Engineer: The target is a helix-turn-helix domain-containing protein from Actinomycetes, with this sequence: MQVRDPAVLRRWRKQRRYTQRELGMLVKRSHTTIHALETGKLRTLSEDLAISLASRLEVPWEDLFVERGAFGVSELSTAVQIA

The starting antibody, numbered sequentially along each chain, is: VH: QVQLPESGPRLVKPSETLSLTCSVSGESISNSDIAWTWIRQHPGKGLEWIGNIFGEGDTTYSPSLKTRLTISIDTSKNQFYLRLNSATAADTAVYYCARDPPLFTSSGWYYPSMGVWGQGTTVTVSS VL: DIVMTQSPLSLPVTPGEPASISCRSSQSLLYDEGKNLLDWYLQKPGQSPQLLIYLASNRFSGVPDRFSGSGSGTYFTLKISRVEAEDVGVYYCMQNYLAPFTFGQGTKVEIK

Folding the sequences together gives this model.
Amino acid sequence: MQVRDPAVLRRWRKQRRYTQRELGMLVKRSHTTIHALETGKLRTLSEDLAISLASRLEVPWEDLFVERGAFGVSELSTAVQIA
Amino acid sequence: QVQLPESGPRLVKPSETLSLTCSVSGESISNSDIAWTWIRQHPGKGLEWIGNIFGEGDTTYSPSLKTRLTISIDTSKNQFYLRLNSATAADTAVYYCARDPPLFTSSGWYYPSMGVWGQGTTVTVSS
Amino acid sequence: DIVMTQSPLSLPVTPGEPASISCRSSQSLLYDEGKNLLDWYLQKPGQSPQLLIYLASNRFSGVPDRFSGSGSGTYFTLKISRVEAEDVGVYYCMQNYLAPFTFGQGTKVEIK
């Protein structure tokens, strides 16, 4: 999955009054991962982390994240070619 | 201690792929908390952040380059790479790799920002 | 994109005198715990950029104490209390608040 807008992600964390460390603990990640996502230094994340973040922030995951596999992924294109 | 020499062809023809290697010594590139970073500097101009890669393979690209840009990593060689497709004269620059650590340590100390840079490699895109 | 604007772009100096460089961001760089995500770099002639200041005010290891950074939000200053000949080069501010990470245009410091 990919973060739609890192600034929106940070805004929701602040709205819920979590520190980056608190949110990291709740989703079983380091605060450095939360910081990297919120600045856009890290743009991609696992589906499990995205769902956990959305759940803890009480926001629909579609408002925070985009599925990467929705369009023309190289492995998917290759599989179609072979088939 | 940590060193980041860049290498690759200094001359690239238009429409070809610009390819560079950053060789990391003094630290394992598989450190998932470090953003291994590419930055470039056009002749007589300032610095431009291009993108980064983490040890687990996650990438972030500058929006202006992302359609042509691939950054990849080979942990067995302790190297990360820049590929820029369809090169033009506008891609002529000095290319740097840099080490971008996380903001915080687990002990709560702040890391410096990009304190370690490569020496830079000049790439010219010309016929 | 966050636009970083430096002033002045050229700064001729006399050794022993103070120098000051300003950096303005198009939006606030103030993050949690009062931290401003703003760095200063020096690129000496023929060299790679080197980090001087991180988090707006923290000197990087080995940077002389004549360099100091200050400011918050959208306006930041790098000061050199007594300029030395080895301080010539181009100074850049950089925001690492929100990707794409962006640099100021640079301030060329040179001996007049």

Analyst: All structures and effects on binding here are computed estimates, untested by experiment.

Engineer: The first step pairs light L37S with light L98T. What happens?

Analyst: The modelled interaction gets much weaker. In the parent sequence, light L98 rests against target P6 and T39, while light L37 grazes target H35. Both replacements are smaller and more polar, so lost hydrophobic packing is a plausible cause, but the variant has no reliable pose to inspect.

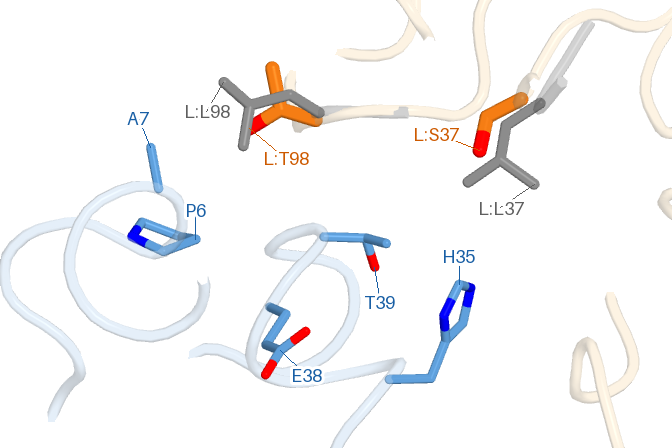
Light L98T and L37S near target P6, H35 and T39, with old side chains gray, new ones orange and target residues blue. Each close-up shows one of several predicted models, with close polar atoms joined by dashes; the description keeps to bonds found in a majority of the models.

Engineer: What about heavy F104Y with light Y31W and D32N?

Analyst: Computed binding goes down sharply, and the antibody finds no dependable placement. Originally, heavy F104 lies against target H31. Light Y31 packs against target R10, Q20 and H35 and hydrogen-bonds to Q20 and E38, while light D32 forms salt bridges with target R10, R13 and K14. Tryptophan lacks the hydroxyl and asparagine lacks the charge, so either could be costly.

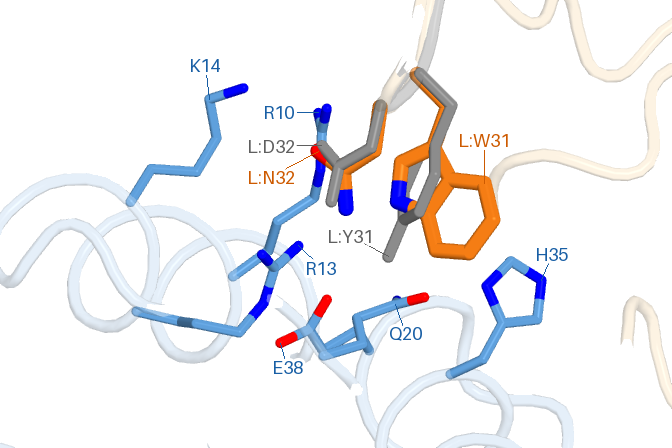
Light Y31W and D32N laid onto the parent pose, beside target R10, R13, K14, Q20, H35 and E38.

Engineer: And heavy D58S and W109Y with light Y97D?

Analyst: The modelled interface improves, making this the parent sequence. Light Y97 offers target R10 a hydrogen bond, whereas D97 makes a salt bridge and a backbone hydrogen bond with it. As the pose shifts, light D32 gives up R10 and light L37 settles against target H35. Heavy S58 keeps the hydrogen bond to target T44 but loses the packing against L42. Heavy Y109 reaches target H31, where tryptophan has no lasting contact. The new charge pair is an attractive explanation, though it is not isolated.

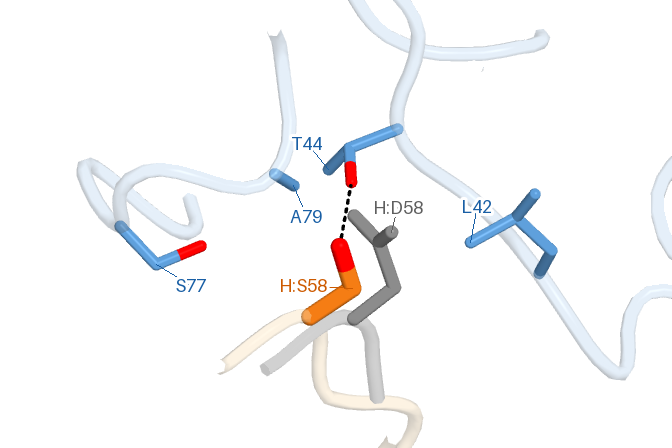
Heavy D58S beside target L42 and T44.

Engineer: How does heavy P102E do alone?

Analyst: It is far inferior by the score, with no trustworthy pose. Heavy P102, in CDR-H3, sits against target T32. Glutamate replaces a compact ring that restrains the backbone with a flexible, charged chain, which may upset the loop's shape or its fit there.

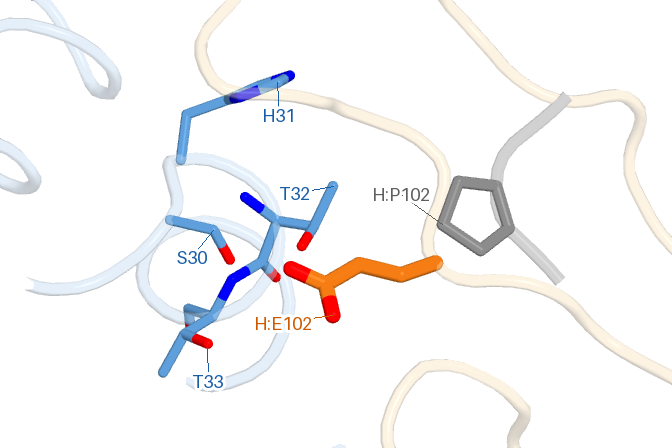
Heavy P102E laid onto the parent pose, near target H31 and T32.

Engineer: Suppose we combine heavy S58A and T59N with light D97M?

Analyst: The modelled interface deteriorates badly. Alanine cannot keep heavy S58's hydrogen bond to target T44, and methionine gives up light D97's bonds to target R10, leaving only glancing contacts. Heavy N59 merely brushes T44, where threonine has no regular partner. The pose moves, and heavy Y111, heavy P112 and light L37 leave target H35. Losing polar anchors on both chains probably contributes.

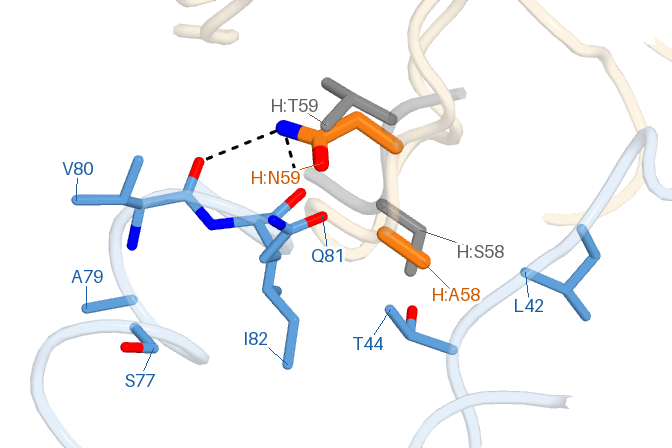
Heavy S58A and T59N near target L42, T44 and I82.

Engineer: What does heavy M114L do?

Analyst: Computed binding is essentially unchanged, so the parent sequence stays. Neither hydrophobic side chain holds a contact with the target. CDR-H3 does sit differently: heavy D100, L103 and F104 pack against target K41, H35 and H31 respectively, while heavy Y111 and P112 leave H35. Those gains and losses may cancel.

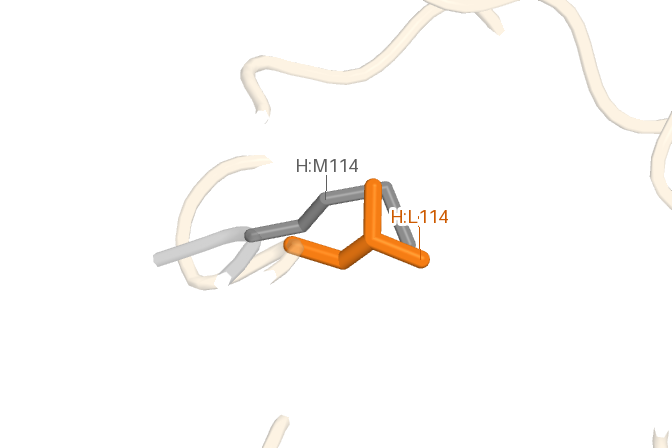
Heavy M114L, with no target residue close enough to draw.

Engineer: And light L98P?

Analyst: The modelled interaction becomes far weaker, and the pose is uncertain. This removes the leucine lying against target P6 and T39. Proline has less reach and also constrains the CDR-L3 backbone, so packing, loop shape or both could suffer.

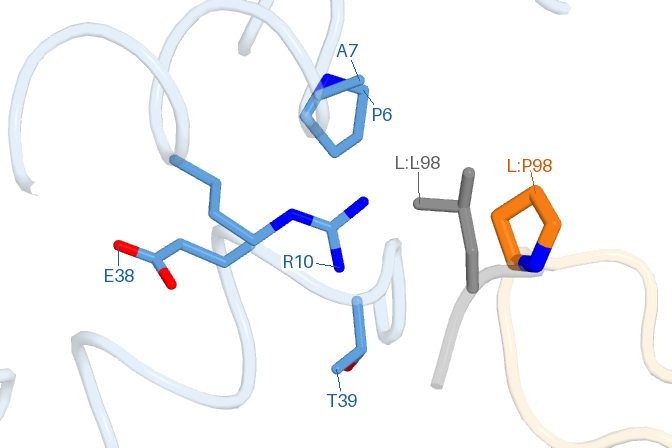
Light L98P near target P6, A7 and T39.

Engineer: What comes of light Y31V, L98Y and F101S together?

Analyst: Computed binding drops steeply, without a credible pose. Valine cannot make light Y31's hydrogen bonds to target Q20 and E38. Serine removes the light F101 ring that covers target T39 and K41, and tyrosine may crowd the spot light L98 fills by P6 and T39. Their separate costs are unknown.

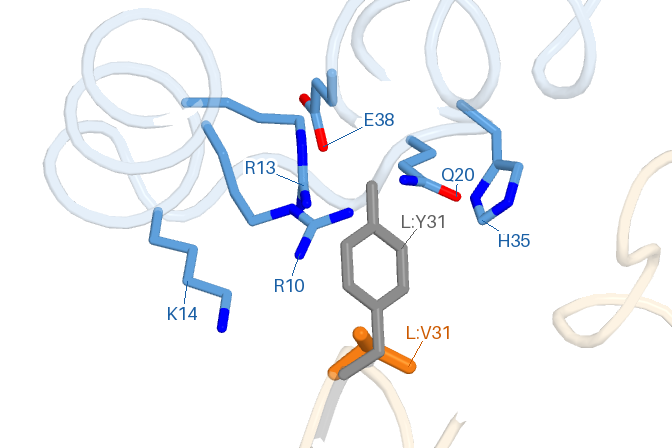
Light Y31V among target R10, Q20, H35 and E38.

Engineer: What if heavy S58D and Y109W restore the starting residues, alongside heavy M114L?

Analyst: The variant is about level by the score and is not kept. Heavy D58 retains the hydrogen bond to target T44 and regains L42, while heavy W109 loses target H31. Heavy L114 remains out of contact, and CDR-H3 rearranges as it does with M114L alone. Since that swap is neutral by itself and light D97 is still present, the earlier gain probably comes mostly from light Y97D.

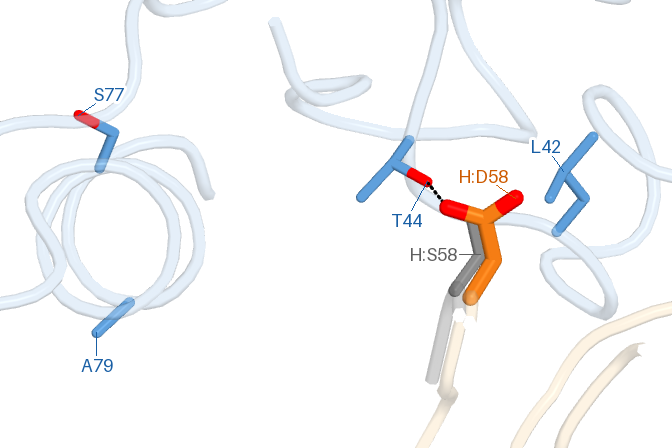
Heavy S58D beside target L42 and T44.

Engineer: How about heavy F54M, Y61L and Y109W?

Analyst: The modelled interface deteriorates. Heavy F54 packs against target K41 and L42, which methionine only skims. Heavy position 61 has no stable contact either way, and W109 again loses target H31. Heavy T60 gains a hydrogen bond to the target G40 backbone, but heavy S58 releases T44, and heavy Y111 and P112 release H35. Because W109 is tolerated in the previous step, the missing flat ring at 54 is a likelier cause, though Y61L could contribute.

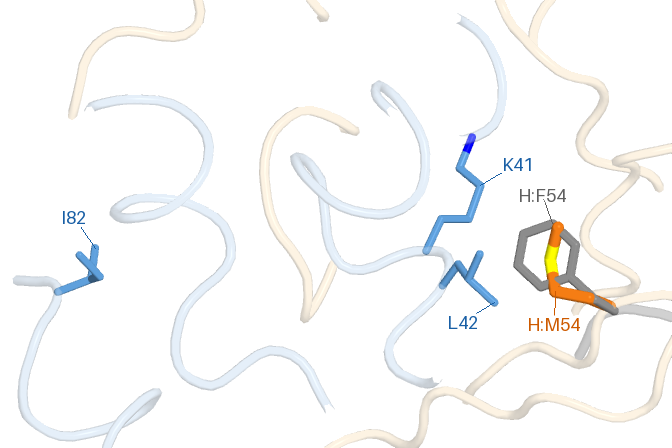
Heavy F54M beside target K41 and L42.

Engineer: What follows from heavy D100T with light Y31L?

Analyst: That pair is much inferior by the score, and no convincing pose emerges. Threonine cannot replace heavy D100's salt bridge with target K41. Leucine lacks light Y31's ring, which packs against target R10, Q20 and H35, and its hydroxyl. Every replacement of light Y31 so far accompanies a large loss, but always with other swaps.

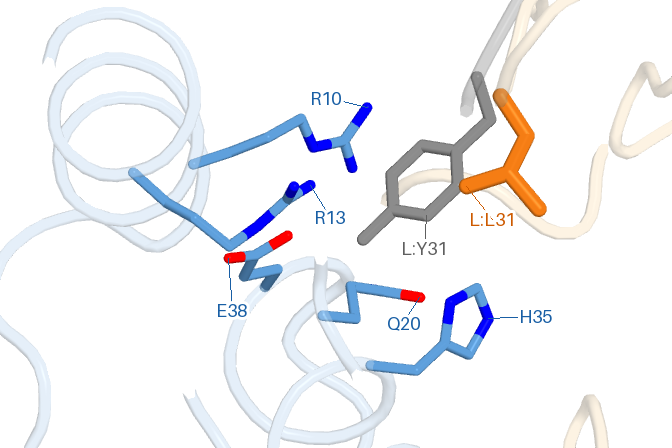
Light Y31L laid onto the parent pose, near target R10, Q20, H35 and E38.

Engineer: And heavy D33S and T60A with light D32S?

Analyst: Computed binding goes down a long way. Heavy S33 loses the aspartate's hydrogen bond to target T32, and light S32 loses the salt bridge to target R13. Heavy A60 just touches target K41, whereas threonine hydrogen-bonds to its backbone and packs against R43. The shifted pose also breaks light Y31's bond to target E38. Some packing is exchanged around target H35 and added at H31 and A7, apparently too little to repay the polar losses.

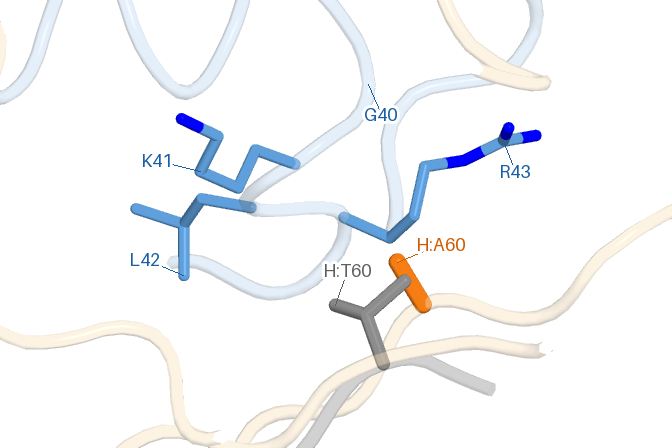
Heavy T60A beside target G40, K41, L42 and R43.

Engineer: Where do heavy G57Y and light K35Y take us?

Analyst: The modelled interaction gets stronger, and both swaps enter the parent sequence. Heavy G57 has no side chain to offer, while tyrosine reaches target T78 and I82. Nearby, heavy F54 gains target A36, and heavy S58 now bonds to the backbone of target R43 and T44 instead of the T44 side chain. Heavy A35 and T60 lose their contacts with target K41. Light position 35 makes no steady contact before or after, so the added CDR-H2 packing is the more visible explanation, although removing a lysine might also help against this basic surface.

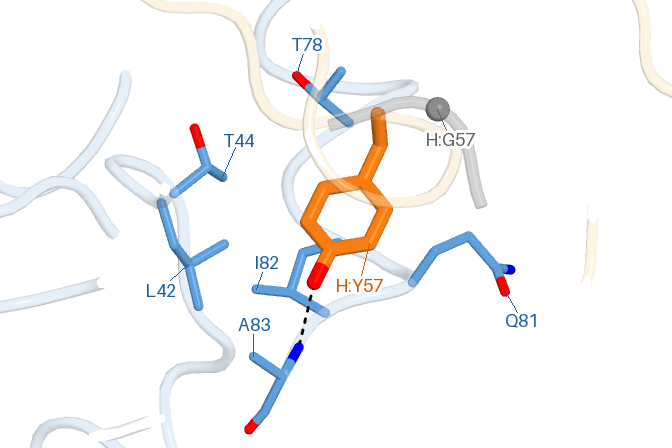
Heavy G57Y near target L42, T44, T78 and I82.

Engineer: What about heavy E56N with heavy M114L?

Analyst: Computed binding goes down. Neither position engages the target directly, before or after, yet the pose shifts and CDR-H2 largely reverts. Heavy F54 leaves target A36, heavy S58 trades its backbone partners for the target T44 side chain, and heavy A35 and T60 return to K41. M114L is neutral in an earlier parent, which points tentatively to an indirect effect of E56N.

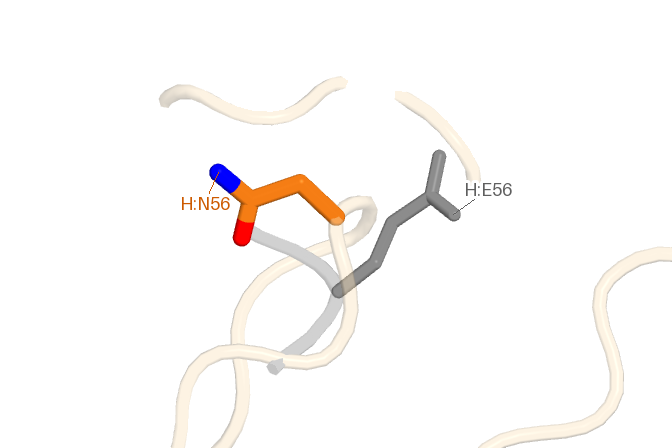
Heavy E56N, with no target residue near enough to show.

Engineer: How do heavy D33T and T59E fare?

Analyst: The modelled interface deteriorates severely. The local changes are small: heavy position 33 loses a faint touch on target T32, and heavy 59 only grazes target R43 as either residue. Farther away, heavy G108 loses its backbone hydrogen bond to target R21, and heavy Y109 leaves R21 and H31. That loosening of CDR-H3 may matter, but the contacts do not reveal how the swaps cause it.

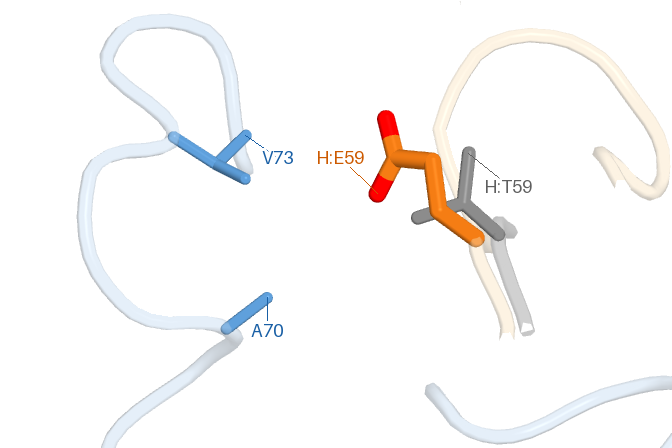
Heavy T59E with target A70 and V73.

Engineer: And heavy P101L?

Analyst: It is superior by the score and becomes the parent sequence. Neither proline nor leucine keeps a contact with the target, so contacts do not explain the gain. Leucine might relax the CDR-H3 backbone next to heavy D100 or pack better within the antibody.

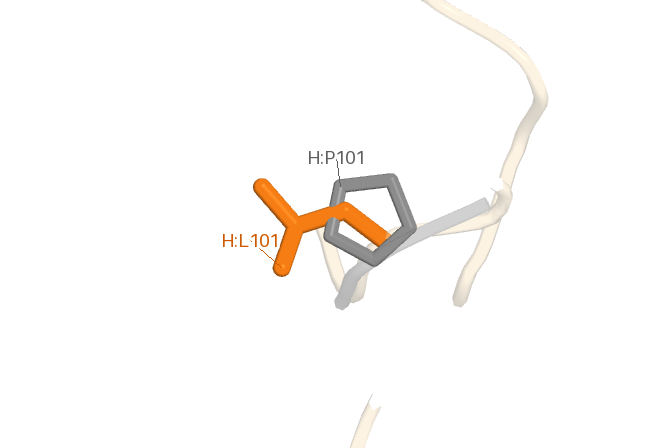
Heavy P101L, with no target residue within drawing range.

Engineer: Which design comes out best overall?

Analyst: That last one, which is far superior to the start by the score and has a confidently predicted interface. It carries heavy G57Y, D58S, P101L and W109Y, plus light K35Y and Y97D.

Its sequence is: VH: QVQLPESGPRLVKPSETLSLTCSVSGESISNSDIAWTWIRQHPGKGLEWIGNIFGEYSTTYSPSLKTRLTISIDTSKNQFYLRLNSATAADTAVYYCARDLPLFTSSGYYYPSMGVWGQGTTVTVSS VL: DIVMTQSPLSLPVTPGEPASISCRSSQSLLYDEGYNLLDWYLQKPGQSPQLLIYLASNRFSGVPDRFSGSGSGTYFTLKISRVEAEDVGVYYCMQNDLAPFTFGQGTKVEIK

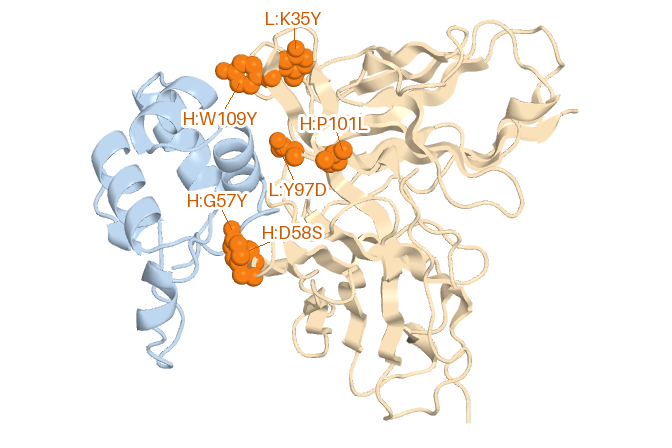
The final complex, with the target pale blue, the antibody pale orange and side chains that differ from the start as orange spheres.

Engineer: So what does this target want from a binder?

Analyst: The predictions favor carboxylates facing its basic residues: light D97 at target R10, light D32 at R13 and K14, and heavy D100 at K41. They favor tyrosine at light 31, where it both packs and hydrogen-bonds to target Q20 and E38, and hydrophobic cover over target P6, T39 and K41 from light L98 and F101.

In CDR-H2, aromatic F54 and Y57 cover target L42, with Y57 extending to I82 and A83, while small polar S58 and T60 bond to the target backbone between G40 and T44. In CDR-H3, tyrosines 109 to 111 and P112 together cover target Q20, R21, H31 and H35, and leucine is preferred to proline at heavy 101.

The clearest swaps to avoid are heavy P102E and light L98P, each very costly alone. The predictions also argue against neutralizing the salt-bridging aspartates, removing the interface rings or stripping CDR-H2 of hydrogen-bonding side chains, though that evidence comes from combined swaps.